Biochemist: An arginine stands out on a loop at this site. The target is a SnoaL-like domain-containing protein from Actinomycetes: MTSDFVQNEAPAEAIRSLIARIAHAADEADVVTYSQLYTEDAVWEMTGSRPQLNSGLAEIQAATRARRASGTSGPGTETRHLASCIDVTVDSPAEARAESSWQFYSDTTTAPRLTTIGRYHDRFRRVDGRWLLAHRTITIG

The binder is a nanobody, numbered sequentially rather than by an antibody scheme, and starts as: QLQLVESGGGLVQAGGSMRLSCAASRNIYYLLMGWHRQAPGKQRELVAKINNEITDYADSVKGRFTISRDNTKNTVYLQMNSLKVEDTAVYYCAAEGQFDFRPYWGQGTQVTVSS

The two are predicted to dock like this:
């Protein structure tokens, strides 16, 4: 029981750290570094009134490049992703889920403005000893 | 800095057709692009929007107007058919970021529909 308790907390902490790293990378990392936090077959999607679906790492990279090119997010855009209220469930040694809140800010060095609040519905897999994001569904509001 | 420049407006007879263009200075893929209009003495209203391949239209223009885009040219179009005098307005191109819904605006192009 003690061993199981410690093992469950260690994966949960790794997943919380990964969620934070993904948020930092979304704003600050190049596309390759950002995409390395995802599984090769990962899915990234937004649902609701602004739907978007990217299946597989190639589509996720293309969407990330487009966000950089349009100034939506990334290095030099003065934007910030914040993830909070993170609730992790470890389903097995290789699979986990999380529910978290997401806040997006713009104009961070001049007049910081909260532009969007949403939720992340995340699934994770452990691949070659590393936890990676396998599926992210984003809802707004 | 994203800049939007509208073109294609002018004078047209009722029942006629016209195509507006909006050239963007940056990549517009994954942005929500749209056309709005403002008639004299009225508030600016949404006419049409496009997010990826998903389009949405104001009821007053459904079946008559078509929004489309060419991502290789960073350009959005509004094809306006069966024009009515009530369509007379300044037409504005707008772009919203994927995560920032405050729109960037062009300077507008006048469309005048004569009877």
């Amino acid at each position: 029981m003690t061993s199981d308790f410690v093992q469950n907390e260690a994966p949960a902490e790794a997943i919380r750290s990964l969620i934070a790293r993904i948020a930092h990378a979304a704003d600050e990392a190049d596309v390759v570094t950002y995409s390395q936090l995802y599984t090769e077959d990962a899915v990234w999607e937004m649902t609701g009134s602004r739907p978007q679906l990217n299946s597989g790492l190639a589509e996720i990279q293309a969407a990330t490049r487009a966000r950089r090119a349009s100034g939506t997010s990334g290095p030099g855009t003065e934007t910030r992703h914040l993830a909070s209220c993170i609730d992790v469930t470890v389903d097995s040694p290789a699979e986990a889920r999380a529910e978290s809140s997401w806040q997006f800010y713009s104009d961070t060095t001049t007049a910081p403005r909260l532009t969007t609040i949403g939720r992340y519905h995340d699934r994770f897999r452990r691949v070659d000893g590393r936890w990676l994001l396998a599926h992210r569904t984003i809802t707004i509001g | 800095q994203l800049q939007l420049v509208e073109s294609g407006g002018g004078l047209v007879q009722a029942g006629g057709s016209m195509r507006l263009s909006c050239a963007a200075s940056r990549n517009i893929y994954y942005l929500l692009m749209g056309w709005h209009r403002q008639a004299p003495g009225k508030q600016r209203e949404l006419v049409a929007k496009i997010n990826n391949e998903i389009t949405d239209y104001a009821d007053s223009v459904k079946g008559r107007f078509t929004i489309s885009r060419d991502n290789t040219k960073n350009t959005v179009y509004l094809q306006m058919n069966s024009l009515k005098v009530e369509d007379t307005a300044v037409y504005y191109c707008a772009a919203e970021g994927q995560f920032d819904f405050r729109p960037y605006w062009g300077q507008g192009t006048q469309v005048t529909v004569s009877s």

Structural biologist: That is the target's Arg50, which forms a salt bridge with the binder's Glu96. Every structure and outcome we discuss is a computational prediction, and none comes from an experiment.

Biochemist: How does binding shift, if at all, with the binder mutation N51Y?

Structural biologist: Predicted binding shifts upward. In CDR2, Asn51 hydrogen-bonds to the backbone of the target's Pro51. Tyr51 bonds to the Arg50 backbone instead and lies against both target residues. Covering more of that loop probably outweighs the loss of a hydrogen bond between binder Tyr30 and target Asn54. This becomes the working design, on which each step builds until something beats it.

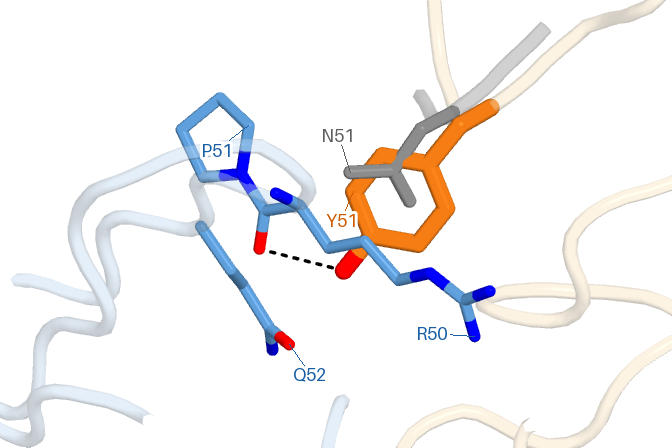
N51Y beside target Arg50, Pro51 and Gln52, with the old side chain gray, the new one orange and the target's residues blue. Throughout, dashed lines are the polar contacts of just the one model drawn; the text goes by what most predictions agree on, which may be fewer bonds.

Biochemist: Does F101D leave affinity intact?

Structural biologist: No, predicted affinity drops sharply. Phe101 in CDR3 rests against the target's Arg50, while the aspartate variant has no reliable placement on the target. An acid might seem a natural partner for arginine, but this position apparently needs the broad surface of the ring.

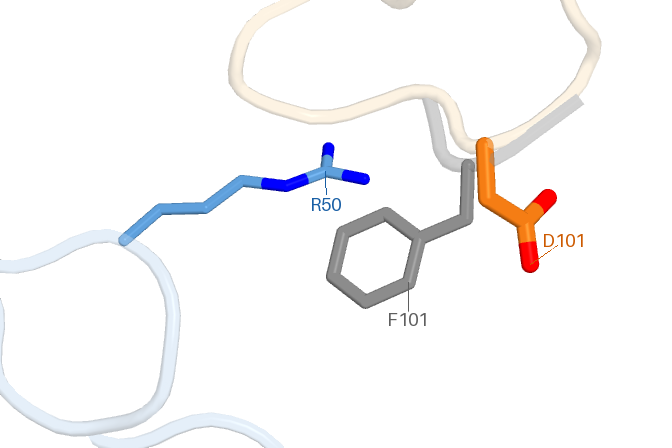
F101D with target Arg50.

Biochemist: Does D100Q strengthen binding?

Structural biologist: No, modelled binding gets much weaker. Asp100 in CDR3 forms a salt bridge with the target's Arg113 and touches Thr115. With glutamine, no dependable complex emerges. An amide can still hydrogen-bond but is neutral, so the missing charge is the likely cause.

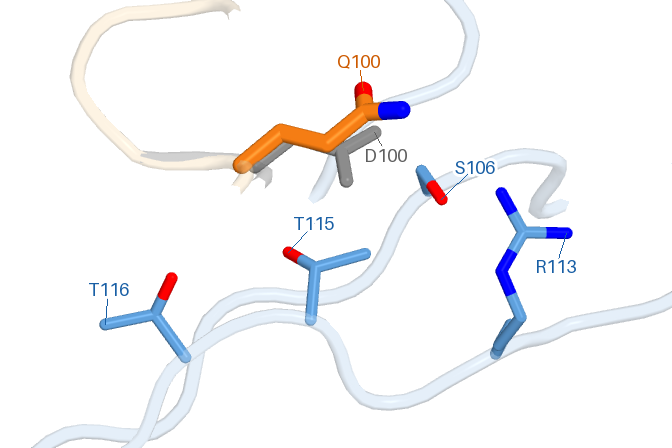
D100Q with target Ser106, Arg113, Thr115 and Thr116.

Biochemist: Which way does Y51Q move binding, if it does?

Structural biologist: Far downward, in the prediction. Tyr51 covers the target's Arg50 and Pro51 and bonds to the backbone there, whereas the glutamine variant cannot be positioned with confidence. I infer that a flexible polar chain is a poor substitute for the ring. The working design keeps tyrosine.

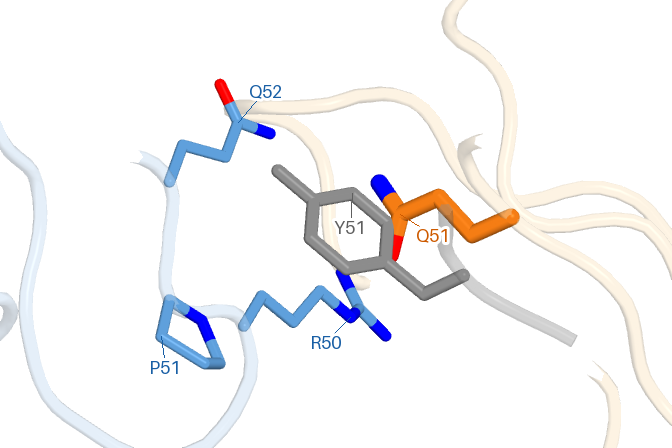
Y51Q with target Arg50, Pro51 and Gln52.

Biochemist: Is affinity unchanged by L32E?

Structural biologist: No, computed affinity actually increases. Leu32 in CDR1 sits against the target's Arg50. Glu32 preserves that contact and adds a salt bridge, so the arginine now pairs with both Glu32 and Glu96 of the binder. Adding a complementary charge without giving up contact plausibly explains the gain. L32E joins N51Y in the working design.

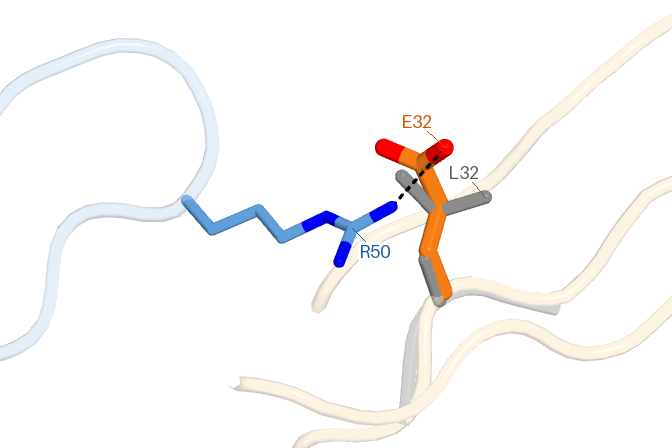
L32E with target Arg50.

Biochemist: Does N52F make binding stronger?

Structural biologist: No, it is predicted to weaken. Asn52 in CDR2 only grazes the target's Pro51, and phenylalanine does no more. Elsewhere, binder Tyr29 loses contact with target Ala66, and binder Phe99 loses its backbone hydrogen bond to target Thr115. The larger group may disturb the fit while adding nothing locally.

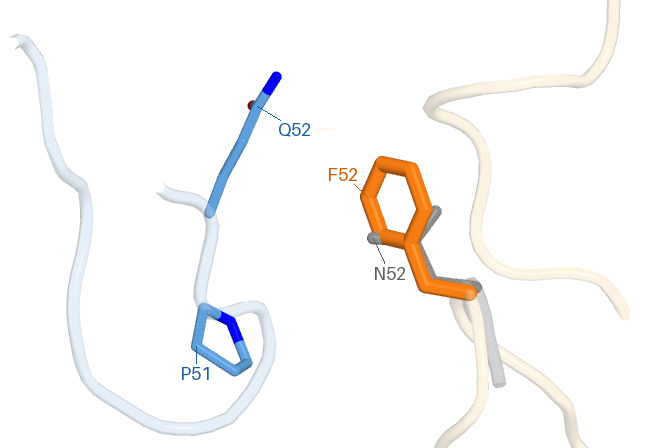
N52F with target Pro51 and Gln52.

Biochemist: Can you tell me how binding shifts with F99W?

Structural biologist: It doesn't shift appreciably in the model. Phe99 in CDR3 occupies a largely hydrophobic pocket lined by the target's Trp44, Met46, Arg67, Thr72, Trp102 and Phe104. Tryptophan reaches the same residues and keeps the backbone hydrogen bond to Thr116, though not the one to Thr115. The pocket seems to accept either aromatic side chain, and Phe99 stays.

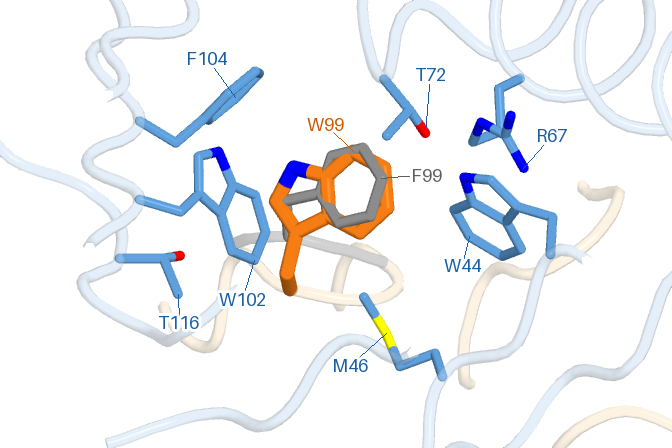
F99W among target Trp44, Met46, Arg67, Thr72, Trp102, Phe104 and Thr116.

Biochemist: Does L31A preserve affinity?

Structural biologist: No, expected affinity falls steeply. Leu31 in CDR1 leans on Ser70, at the end of a target helix, and with alanine the binding arrangement becomes uncertain. That modest contact hardly explains so large an effect. Leucine may also support the binder's own loops, but that is conjecture.

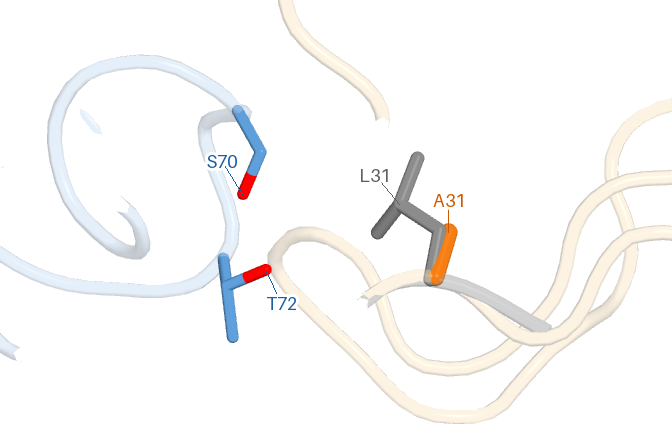
L31A laid onto the earlier design's pose, with target Ser70 and Thr72.

Biochemist: Does R26W tighten binding?

Structural biologist: No, predicted binding is far weaker. Arg26 in CDR1 touches the target's Ser70 and Gly71, and so does tryptophan. The losses are elsewhere: binder Tyr29 leaves target Ala66, and the backbone of binder Phe99 no longer bonds to target Thr115. A rigid, bulky ring might nudge the binder out of place, though these changes don't fully account for the size of the drop.

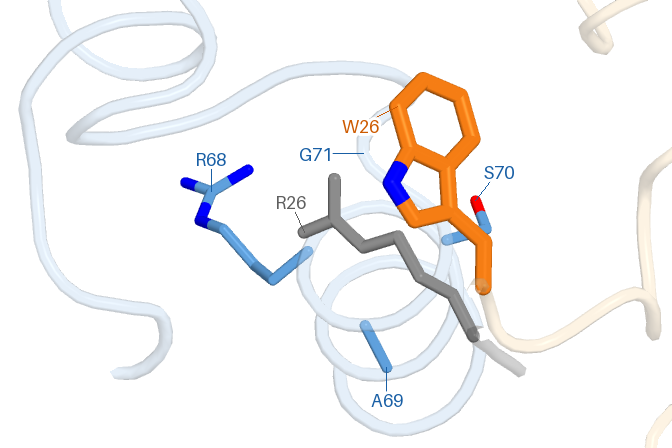
R26W with target Arg68, Ala69, Ser70 and Gly71.

Biochemist: What shift, if any, comes with G97K?

Structural biologist: Modelled binding shifts upward. Gly97 in CDR3 offers only a backbone hydrogen bond to the target's Arg50. Lysine retains it, extends along target Gly71 and Thr72, and hydrogen-bonds to the Gly71 backbone. The binder's Gln98 also gains a backbone bond to Arg50. The long chain and its terminal amine appear to engage a loop that glycine cannot reach. G97K enters the working design.

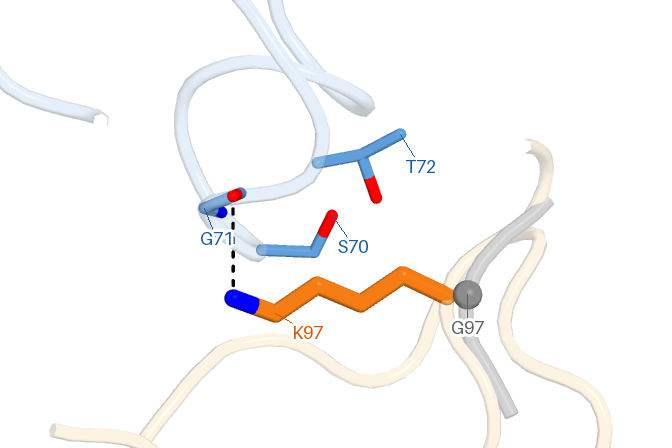
G97K with target Ser70, Gly71 and Thr72.

Biochemist: Does affinity hold with Q98Y?

Structural biologist: No, computed affinity drops a long way. Gln98 in CDR3 touches the target's Met46, hydrogen-bonds to Gln52 and makes that backbone bond to Arg50. Tyrosine contacts Met46 and Arg50 but makes neither bond. Binder Tyr51 gains a bond to target Gln52, yet binder Tyr30 loses its own. The binder's Phe99 also parts from target Arg67, and its Asp100 loses a backbone bond to Arg50. The ring probably crowds a closely connected part of the interface.

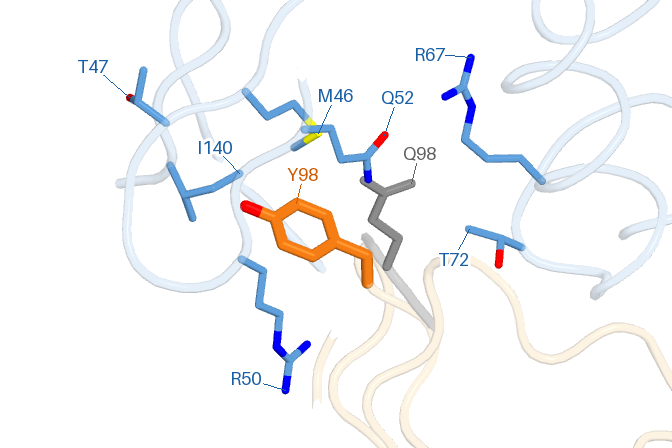
Q98Y with target residues including Met46, Arg50, Gln52 and Arg67.

Biochemist: Does N52I improve binding?

Structural biologist: No, predicted binding stays about the same. Like asparagine, isoleucine merely brushes the target's Pro51, so Asn52 stays. Binder Tyr29 loses its contact with target Ala66 here too, which suggests that this loss alone doesn't explain the N52F or R26W results.

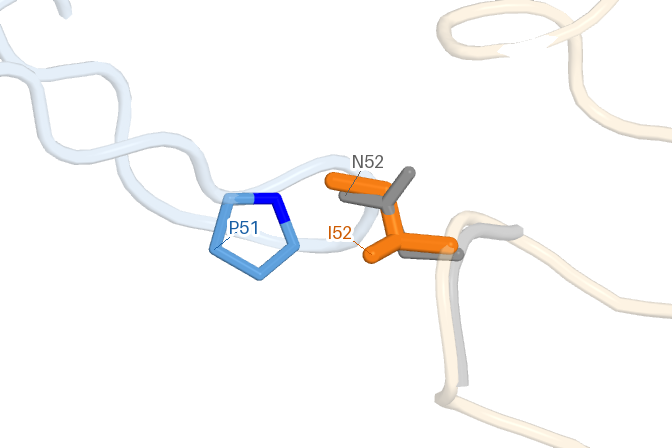
N52I with target Pro51.

Biochemist: How does Y51Q shift binding in the present working design?

Structural biologist: It shifts downward in the prediction, though less severely than before. Tyr51 now bonds to the backbones of the target's Arg50 and Pro51 and lies against both. Glutamine retains only contact with Arg50, and a new bond from binder Gln98 to target Arg67 evidently doesn't compensate. The binder's Glu32 and Lys97 may cushion the loss, but this comparison cannot separate their roles.

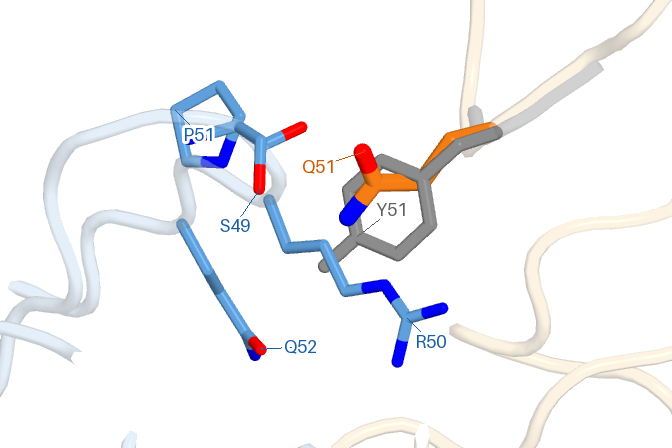
Y51Q with target Ser49, Arg50, Pro51 and Gln52.

Biochemist: Does Q98M leave affinity intact?

Structural biologist: Yes, modelled affinity is essentially intact. Methionine gives up glutamine's hydrogen bond to the target's Gln52, but keeps the backbone bond to Arg50 and nestles among Trp44, Met46, Gln52 and Arg67. Extra nonpolar contact seems to offset the lost bond. Alongside Q98Y, this suggests that a slim, flexible shape matters more here than polarity. The working design retains Gln98.

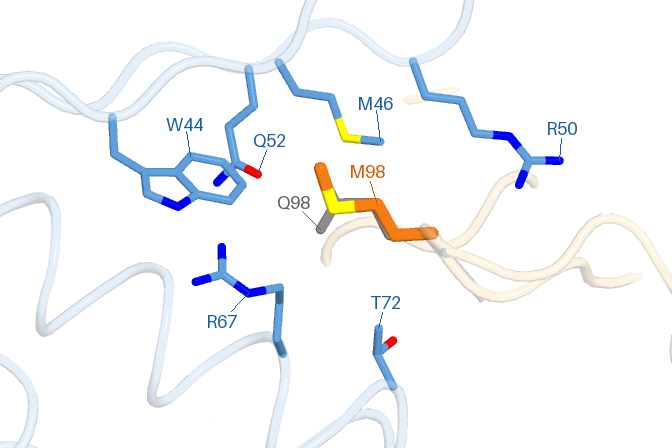
Q98M with target Trp44, Met46, Arg50, Gln52, Arg67 and Thr72.

Biochemist: Is binding stronger with R26N?

Structural biologist: No, it is expected to stay about level. In this working design, Arg26 touches the target's Ser70 and hydrogen-bonds to the backbones of Arg68 and Ala69. Asparagine also touches Ser70 and bonds to that residue's backbone instead. The helix end appears content with either polar side chain, charged or not. Arg26 stays.

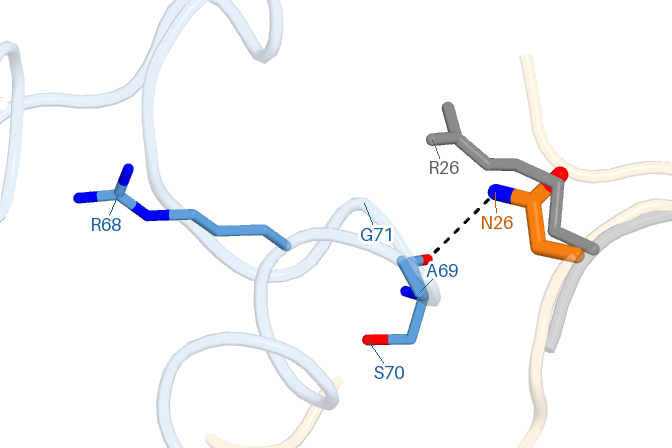
R26N with target Arg68, Ala69, Ser70 and Gly71.

Biochemist: How does binding respond to E32Y?

Structural biologist: Predicted binding moves downward. Tyrosine still lies against the target's Arg50 but cannot form glutamate's salt bridge. Binder Phe101 gains contact with target Ile140, while binder Ile54 loses target Pro51. With both leucine and tyrosine trailing glutamate, the negative charge is probably what counts, and Glu32 is kept.

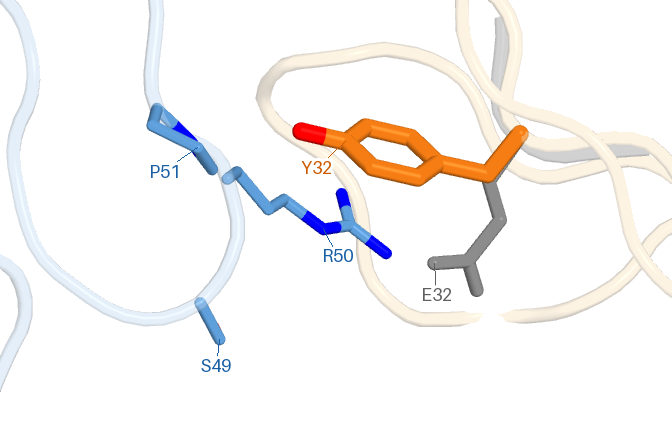
E32Y with target Ser49, Arg50 and Pro51.

Biochemist: Which design comes out best overall?

Structural biologist: The one carrying L32E, N51Y and G97K. It is predicted to bind far better than the start, and its interface is modelled with confidence. Its sequence is: QLQLVESGGGLVQAGGSMRLSCAASRNIYYLEMGWHRQAPGKQRELVAKIYNEITDYADSVKGRFTISRDNTKNTVYLQMNSLKVEDTAVYYCAAEKQFDFRPYWGQGTQVTVSS

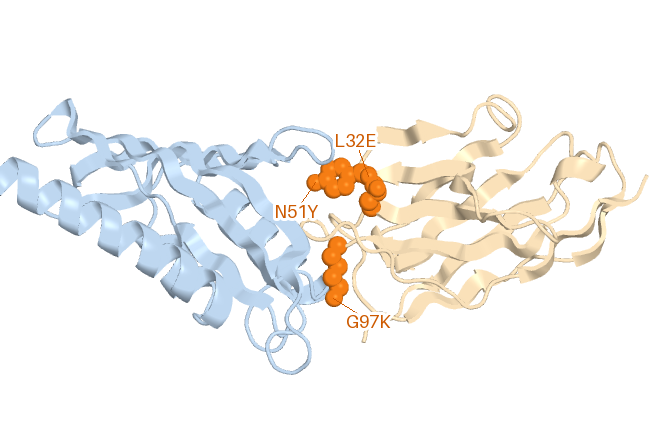
The whole final complex, with the target pale blue, the binder pale orange and the side chains changed by L32E, N51Y and G97K as orange spheres.

Biochemist: So what does this target want from a binder?

Structural biologist: The predictions favor surrounding the target's Arg50 with several kinds of chemistry, each in its own place. The binder supplies acids at 32 and 96, aromatic rings at 51 and 101, and backbone hydrogen bonds from CDR3. They also favor lysine at 97 to reach the target's Gly71 loop, aspartate at 100 to pair with target Arg113, and leucine at 31 beside target Ser70. The hydrophobic pocket takes phenylalanine or tryptophan at binder position 99. The case for Glu96 rests on its contact alone, since no step varies it.

Other binder positions allow some choice: glutamine or methionine at 98, arginine or asparagine at 26, and asparagine or isoleucine at 52. At all three, the aromatic replacement lowers predicted binding, so rings are best avoided there. The predictions likewise argue against trimming Leu31 to alanine, removing the charge at 32 or 100, or exchanging the rings at 51 and 101 for smaller polar side chains.